Scientist: The target is a ChsH2 C-terminal OB-fold domain-containing protein from Alphaproteobacteria: MHPEQDYLAFLTEGRFMLQRAQGSGTYVFHPRVAAPGTGESDLEWVEASGDGVVYSTTVVRNKPPAEDYNVALIDLAEGVRMMGRVVGMDPAAVAIGMKVKAQVGEIDGKPAVLFTRVGA

The starting binder is an antibody Fv: VH: QVQLVQSGAEVKKPGASVKVSCKASGYTFAKNFINWVRQAPGQGLEWMGWIFPALGFANYAQKVQGRVTMTADTSTSTAYMDLRSLRSDDTAVYYCARIINFIKNEDDYDMDVWGQGTTVTVSS VL: DIVMTQTPLSLSVTPGQPASISCKSSQSLSFFGFPPQYYWYLQKPGQPPQLLIYEVSNRFSGVPDRFSGSGSGTDFTLKISRVEAEDVGIYYCMQLSYSSGTFGQGTKVEIK

Folding the sequences together gives this model.
Amino acid sequence: MHPEQDYLAFLTEGRFMLQRAQGSGTYVFHPRVAAPGTGESDLEWVEASGDGVVYSTTVVRNKPPAEDYNVALIDLAEGVRMMGRVVGMDPAAVAIGMKVKAQVGEIDGKPAVLFTRVGA
Amino acid sequence: QVQLVQSGAEVKKPGASVKVSCKASGYTFAKNFINWVRQAPGQGLEWMGWIFPALGFANYAQKVQGRVTMTADTSTSTAYMDLRSLRSDDTAVYYCARIINFIKNEDDYDMDVWGQGTTVTVSS
Amino acid sequence: DIVMTQTPLSLSVTPGQPASISCKSSQSLSFFGFPPQYYWYLQKPGQPPQLLIYEVSNRFSGVPDRFSGSGSGTDFTLKISRVEAEDVGIYYCMQLSYSSGTFGQGTKVEIK
């Protein structure tokens, strides 16, 4: 079992997948061989809804030519929290409680999950 | 001058907890990871986790998951590592460190700075 | 978790001669747009680790140019072009990513 490689392979296919413990139904992130609290090893891959809410947010400032970007904690609808990047808007305008949607994109030519603002 | 200053040595019994503090000065504490690393006597370095203070977000090594909590107080620029259910094999020097990382910002001085270490002895 | 494997674990070097330490990562993955970072540290007795190399090949400020790092994928090398007495200590490679951090086992370098 190669959970990190499997996750990247899914992203390369344009798929955002989460693991779920089959016994408890609890979702797990980041990719692992066993659930971190319970030790459950029966983890299955499940397609994520992509729905999330910004829990906390900050701006990483860069010197030109590099651009400033957002770094946030996103509470996914599945009950897991992940660090992510909200794109498609002013990084400083990202706010706690903002609804976001995941999409598979790229950072520095490598597949990554990115989040965009969703209307109310 | 960039510094990380840690709390003093601790002697604990098995089953107790220890909370080590790490006070930062001379850089933007909130937007830089603080890593915790320990070293048992005569052994190599073991990464325990990091915290990103501005987001209140921590990630822990699998070996200590469930027994460790890392927190930060941005108003005092102090990081904390709380290790619970101590065992004799938790005897180590515990370091906090600001390590050059993959997230940069304009307040980042590209510094690698380690605390002086905190000796925690767990004995029955 | 990612495993970092160092070779050799011990190295005895004549002063002025070169030394080379290898480190192999079990994986090389980028999560969440945050690629793993690779480091070399030197630890002298009774001291915290000191950074030598970051991002595979960048010498940290104040590190002598006799130290160099190289590598790609999962294979990384630290070279010391001419070992001096002050270079004695334990060298660690380290990987740090969004999801994990791992040190190699360490390589003790001593003068013979």

What is the site like?

Colleague: The target's strands offer hydrophobic side chains such as Val60, Val71, Leu73 and Met83. Its loops add His30, Arg61 and Arg85, and a helix carries Glu4, Tyr7 and Leu8. All the structures and binding outcomes here are computed predictions, not measurements. Numbering runs sequentially along each chain, with binder residues marked VH or VL.

Scientist: What does VL S99L do, in CDR-L3?

Colleague: The starting design has no reliable placement on the target, so the serine's contacts are unknown. The calculation is indifferent to leucine, and the pose stays unresolved. The parent sequence, meaning the best design so far, is unchanged.

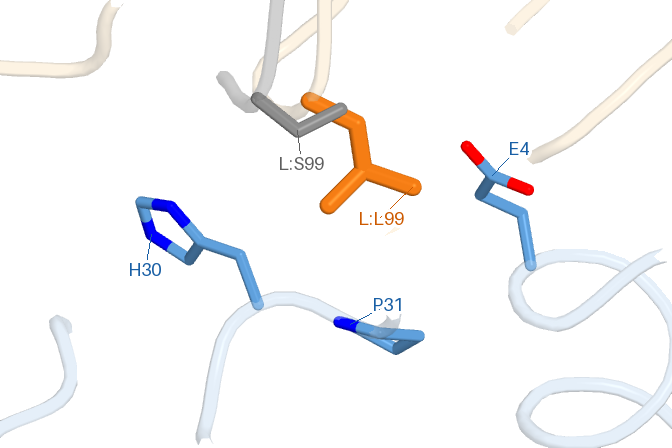
VL S99L, with the old side chain gray, the new one orange, and target Glu4, His30 and Pro31 blue. Dashes in these pictures mark polar contacts in a single prediction; the description keeps to bonds found in a majority of the models.

Scientist: And VL F32W, in CDR-L1?

Colleague: The phenylalanine's partners are equally uncertain. This mutation is computed to be about neutral and is not kept. A larger ring does not settle the pose.

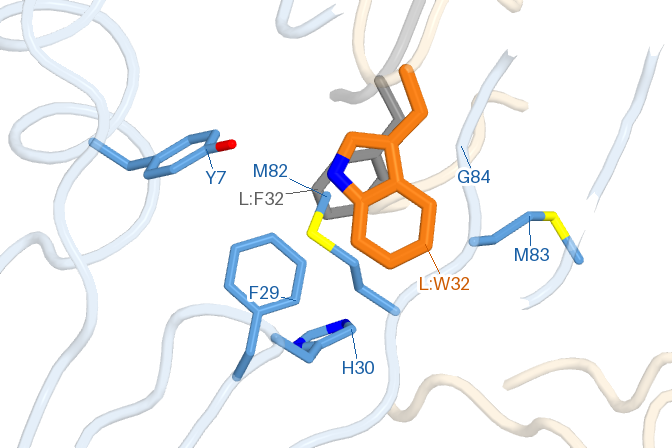
VL F32W with target residues including Tyr7, Phe29 and Met83.

Scientist: What about VH L55Q/VL F32L?

Colleague: That changes CDR-H2 and CDR-L1, where neither old residue has dependable contacts. The pair is disfavored by the calculation and dropped. The pose remains uncertain, and this variant cannot separate the two effects.

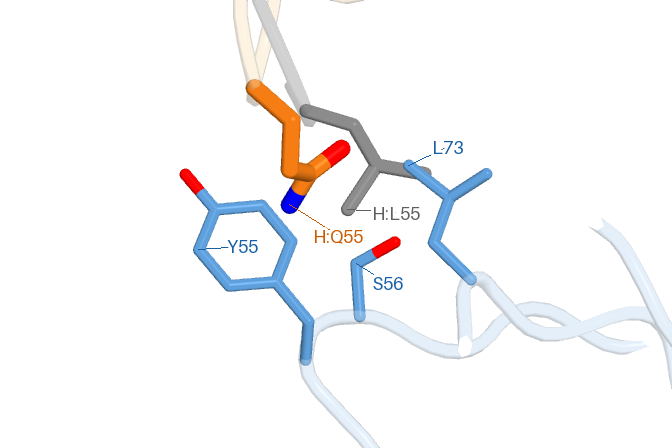
VH L55Q with target Tyr55, Ser56 and Leu73, the old binder laid onto the new pose.

Scientist: How does VH L55Q fare alone?

Colleague: Replacing that same unplaced leucine is again computed to be unfavorable. Glutamine could therefore account for the pair's setback, though there is no trustworthy pose to show how.

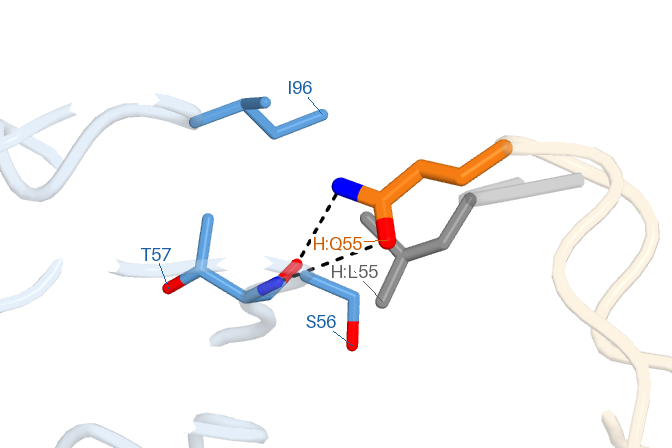
VH L55Q with target Ser56, Thr57 and Ile96, the old binder laid onto the new pose.

Scientist: And VH L55G?

Colleague: This removes the leucine side chain, whatever it touches. The calculation disfavors it too, and the placement stays in doubt. Since both glutamine and glycine fall short, hydrophobic bulk probably matters here. Leucine stays.

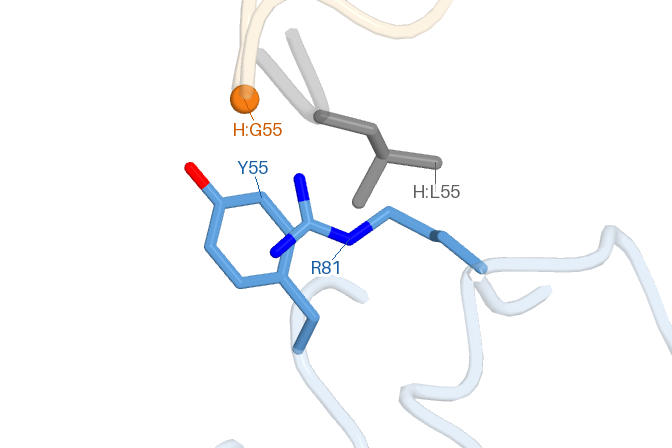
VH L55G with target Tyr55 and Arg81, the old binder laid onto the new pose.

Scientist: What happens with VH I100L/N101G, in CDR-H3?

Colleague: Neither old residue can be located against the target. The variant is computed to be favorable and becomes the parent sequence. The Fv now has a credible pose, yet neither new residue consistently touches the target. The effect may be indirect, through the shape of the loop, and neither mutation can be credited alone.

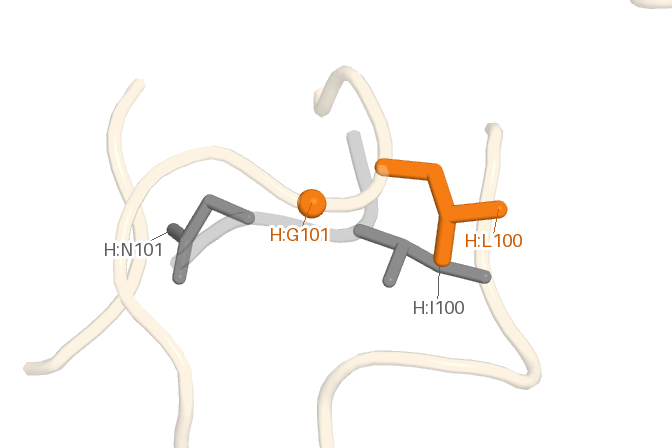
VH I100L/N101G, with no target residue close enough to draw.

Scientist: What about VL G33L, in CDR-L1?

Colleague: The glycine just grazes target Ile107. Leucine is strongly favored by the calculation and carried forward. It lies against target Met83, Gly84 and Arg85, probably covering surface that glycine cannot reach.

Elsewhere, VH Phe33 and VH Trp50 gain packing on target Met83, and VH Glu106 on target Arg61. In exchange, VH Leu55, VH Asn59 and VL Leu29 lose their packing on target Leu73, His30 and Glu4, respectively. Both chains appear to close around the methionine, whose flexible, nonpolar side chain suits leucine and aromatic rings.

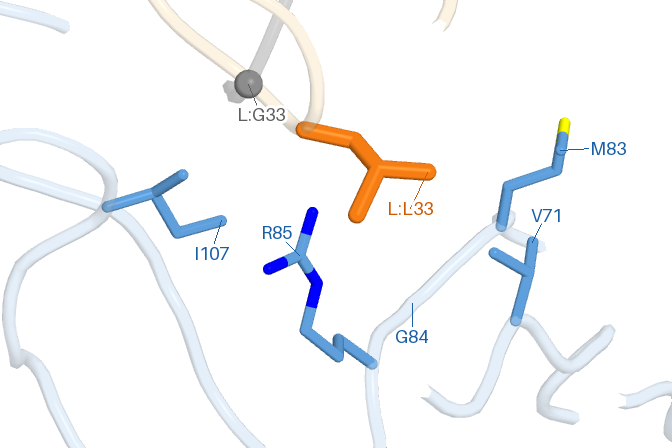
VL G33L with target Val71, Met83, Gly84, Arg85 and Ile107.

Scientist: And VH N105K/E106D, in CDR-H3?

Colleague: The asparagine brushes target Val60 through Lys63, while the glutamate rests against target Arg61, their backbones sharing a hydrogen bond. The pair is computed to be unfavorable and is set aside. Both new residues only skim target Asn62. Losing the hold on Arg61 is a plausible cause, and lysine may be unwelcome beside this basic loop, but the individual effects are unknown.

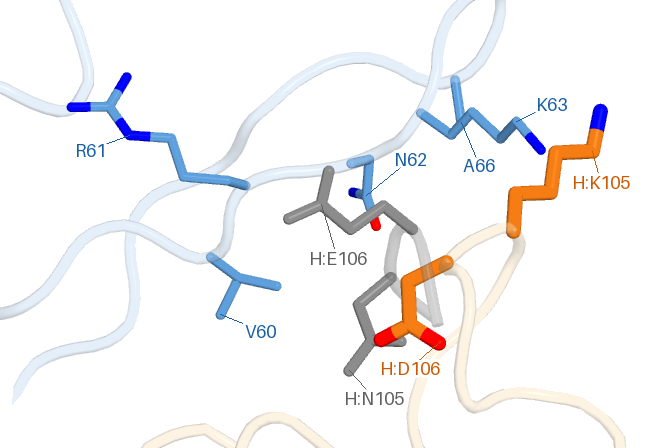
VH N105K/E106D with target Val60, Arg61, Asn62, Lys63 and Ala66.

Scientist: What does VL L29V do?

Colleague: This CDR-L1 leucine makes glancing contact with target Leu8. The prediction hardly moves, so the parent sequence stands. Valine touches target Glu4 just as lightly, suggesting that neither side chain contributes much in this pose.

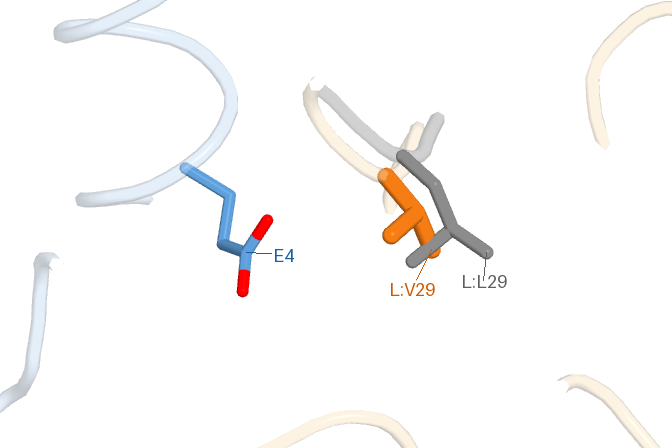
VL L29V with target Glu4.

Scientist: How about VH F33D, in CDR-H1?

Colleague: The phenylalanine sits against target Met83. Aspartate is heavily disfavored by the calculation. It makes no lasting target contact, and VL Leu33 loses its packing on target Arg85. A short, charged group is presumably a poor substitute for a ring in the nonpolar cluster around the methionine.

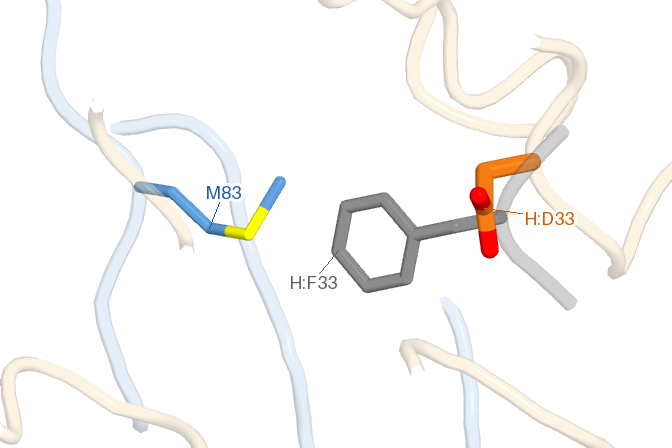
VH F33D with target Met83.

Scientist: And VH I103R, in CDR-H3?

Colleague: The isoleucine lightly touches target Val60 and Tyr69. This variant is computed to be very unfavorable. Yet arginine packs against Val60 and hydrogen-bonds to Tyr69, and VH Leu55 regains target Leu73, although VL Phe32 loses target Glu4. The contacts do not explain so large a drop. One possibility is the cost of partly burying a positive charge near a basic loop.

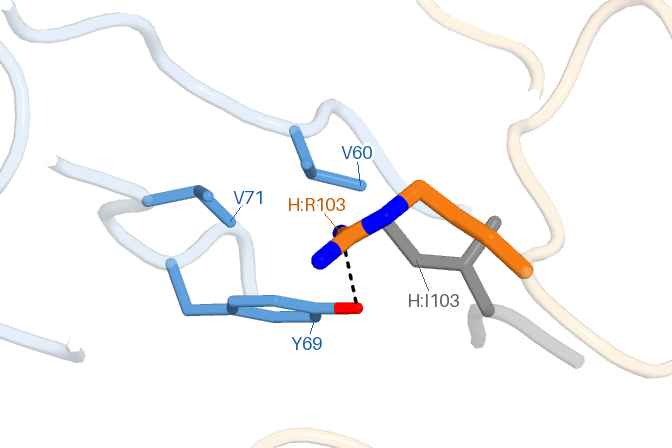
VH I103R with target Val60, Tyr69 and Val71.

Scientist: What comes of VH F57Y, in CDR-H2?

Colleague: The phenylalanine lies across target Leu73 and Met83. The calculation disfavors tyrosine, so phenylalanine stays. The new ring touches the same residues, leaving the cause unclear. Its hydroxyl may give up water in this hydrophobic patch without finding a partner.

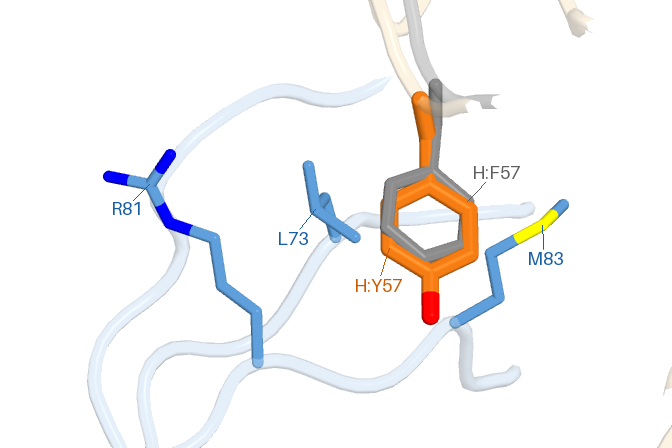
VH F57Y with target Leu73, Arg81 and Met83.

Scientist: And VL F32G?

Colleague: In the current parent sequence, this phenylalanine packs against target Glu4, Tyr7, Phe29 and Pro31. Glycine is computed to be favorable and is kept. Its backbone hydrogen-bonds to that of target Pro111, and VH Leu55 returns to target Leu73. VL Asp1 gains a backbone hydrogen bond to target Glu4, though that brings like charges together. Meanwhile, VL Phe31 leaves target Ile107 and Lys110, and VL Ser99 loses its hydrogen bond to target Glu4.

Glycine's small size and flexibility may let the backbone approach the target. Tryptophan, neutral in the starting background, would offer no such freedom.

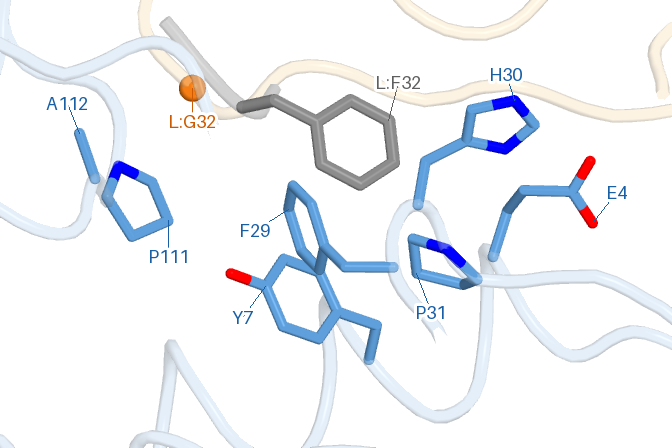
VL F32G with target residues including Glu4, Tyr7, Phe29 and Pro111.

Scientist: What about VH L55N/F57L?

Colleague: The leucine now spans target Ser56 through Thr58 and Val71 through Leu73, and the phenylalanine covers target Leu73 and Met83. This variant is strongly disfavored by the calculation, and the Fv no longer has a reliable pose. Adding polarity and removing a ring probably undermines the hydrophobic patch. That fits the earlier mutations at both positions, though the blame cannot be divided.

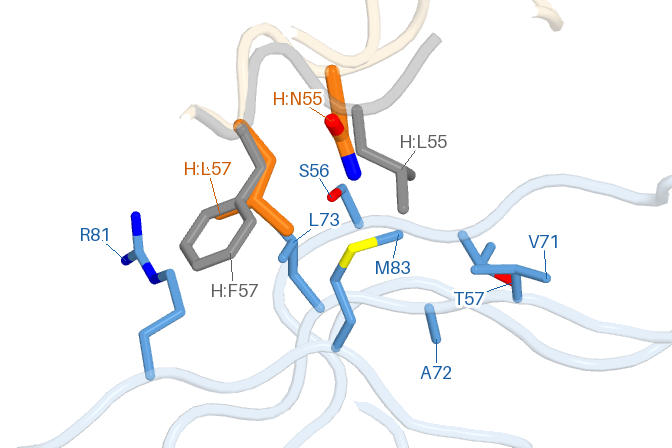
VH L55N/F57L laid onto the earlier design's pose, with target residues including Val71, Leu73 and Met83.

Scientist: Which design comes out best overall?

Colleague: The one carrying VH I100L/N101G and VL F32G/G33L. It is computed to be far more favorable than the start, with a confidently predicted interface. Its sequence is: VH: QVQLVQSGAEVKKPGASVKVSCKASGYTFAKNFINWVRQAPGQGLEWMGWIFPALGFANYAQKVQGRVTMTADTSTSTAYMDLRSLRSDDTAVYYCARILGFIKNEDDYDMDVWGQGTTVTVSS VL: DIVMTQTPLSLSVTPGQPASISCKSSQSLSFGLFPPQYYWYLQKPGQPPQLLIYEVSNRFSGVPDRFSGSGSGTDFTLKISRVEAEDVGIYYCMQLSYSSGTFGQGTKVEIK

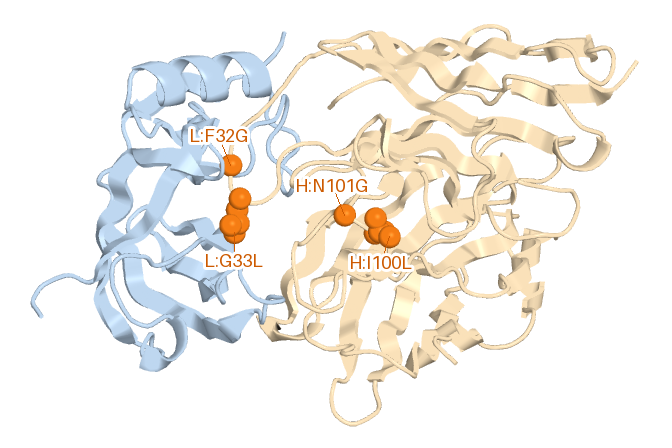
The whole final complex, with the target pale blue, the binder pale orange, and side chains that differ from the start as orange spheres.

Scientist: So what does this target want from a binder?

Colleague: The predictions favor a hydrophobic enclosure around target Met83, built from aromatic VH Phe33, Trp50, Phe52 and Phe57 together with VL Leu33, Phe34 and Tyr98. Beside it, they favor leucine at VH 55, lying across the target's strands. They also prefer glycine at VL 32, for a backbone hydrogen bond to target Pro111, and the VH Leu100 and Gly101 pair, perhaps for loop shape. VH Ile103 meets target Val60, while VH Glu106 holds target Arg61.

The calculations disfavor aspartate at VH 33, arginine at VH 103, glutamine or glycine at VH 55, an added hydroxyl at VH 57, and the VH N105K/E106D and L55N/F57L pairs. Overall, they favor nonpolar side chains over the target's strands, with backbone hydrogen bonds around that core.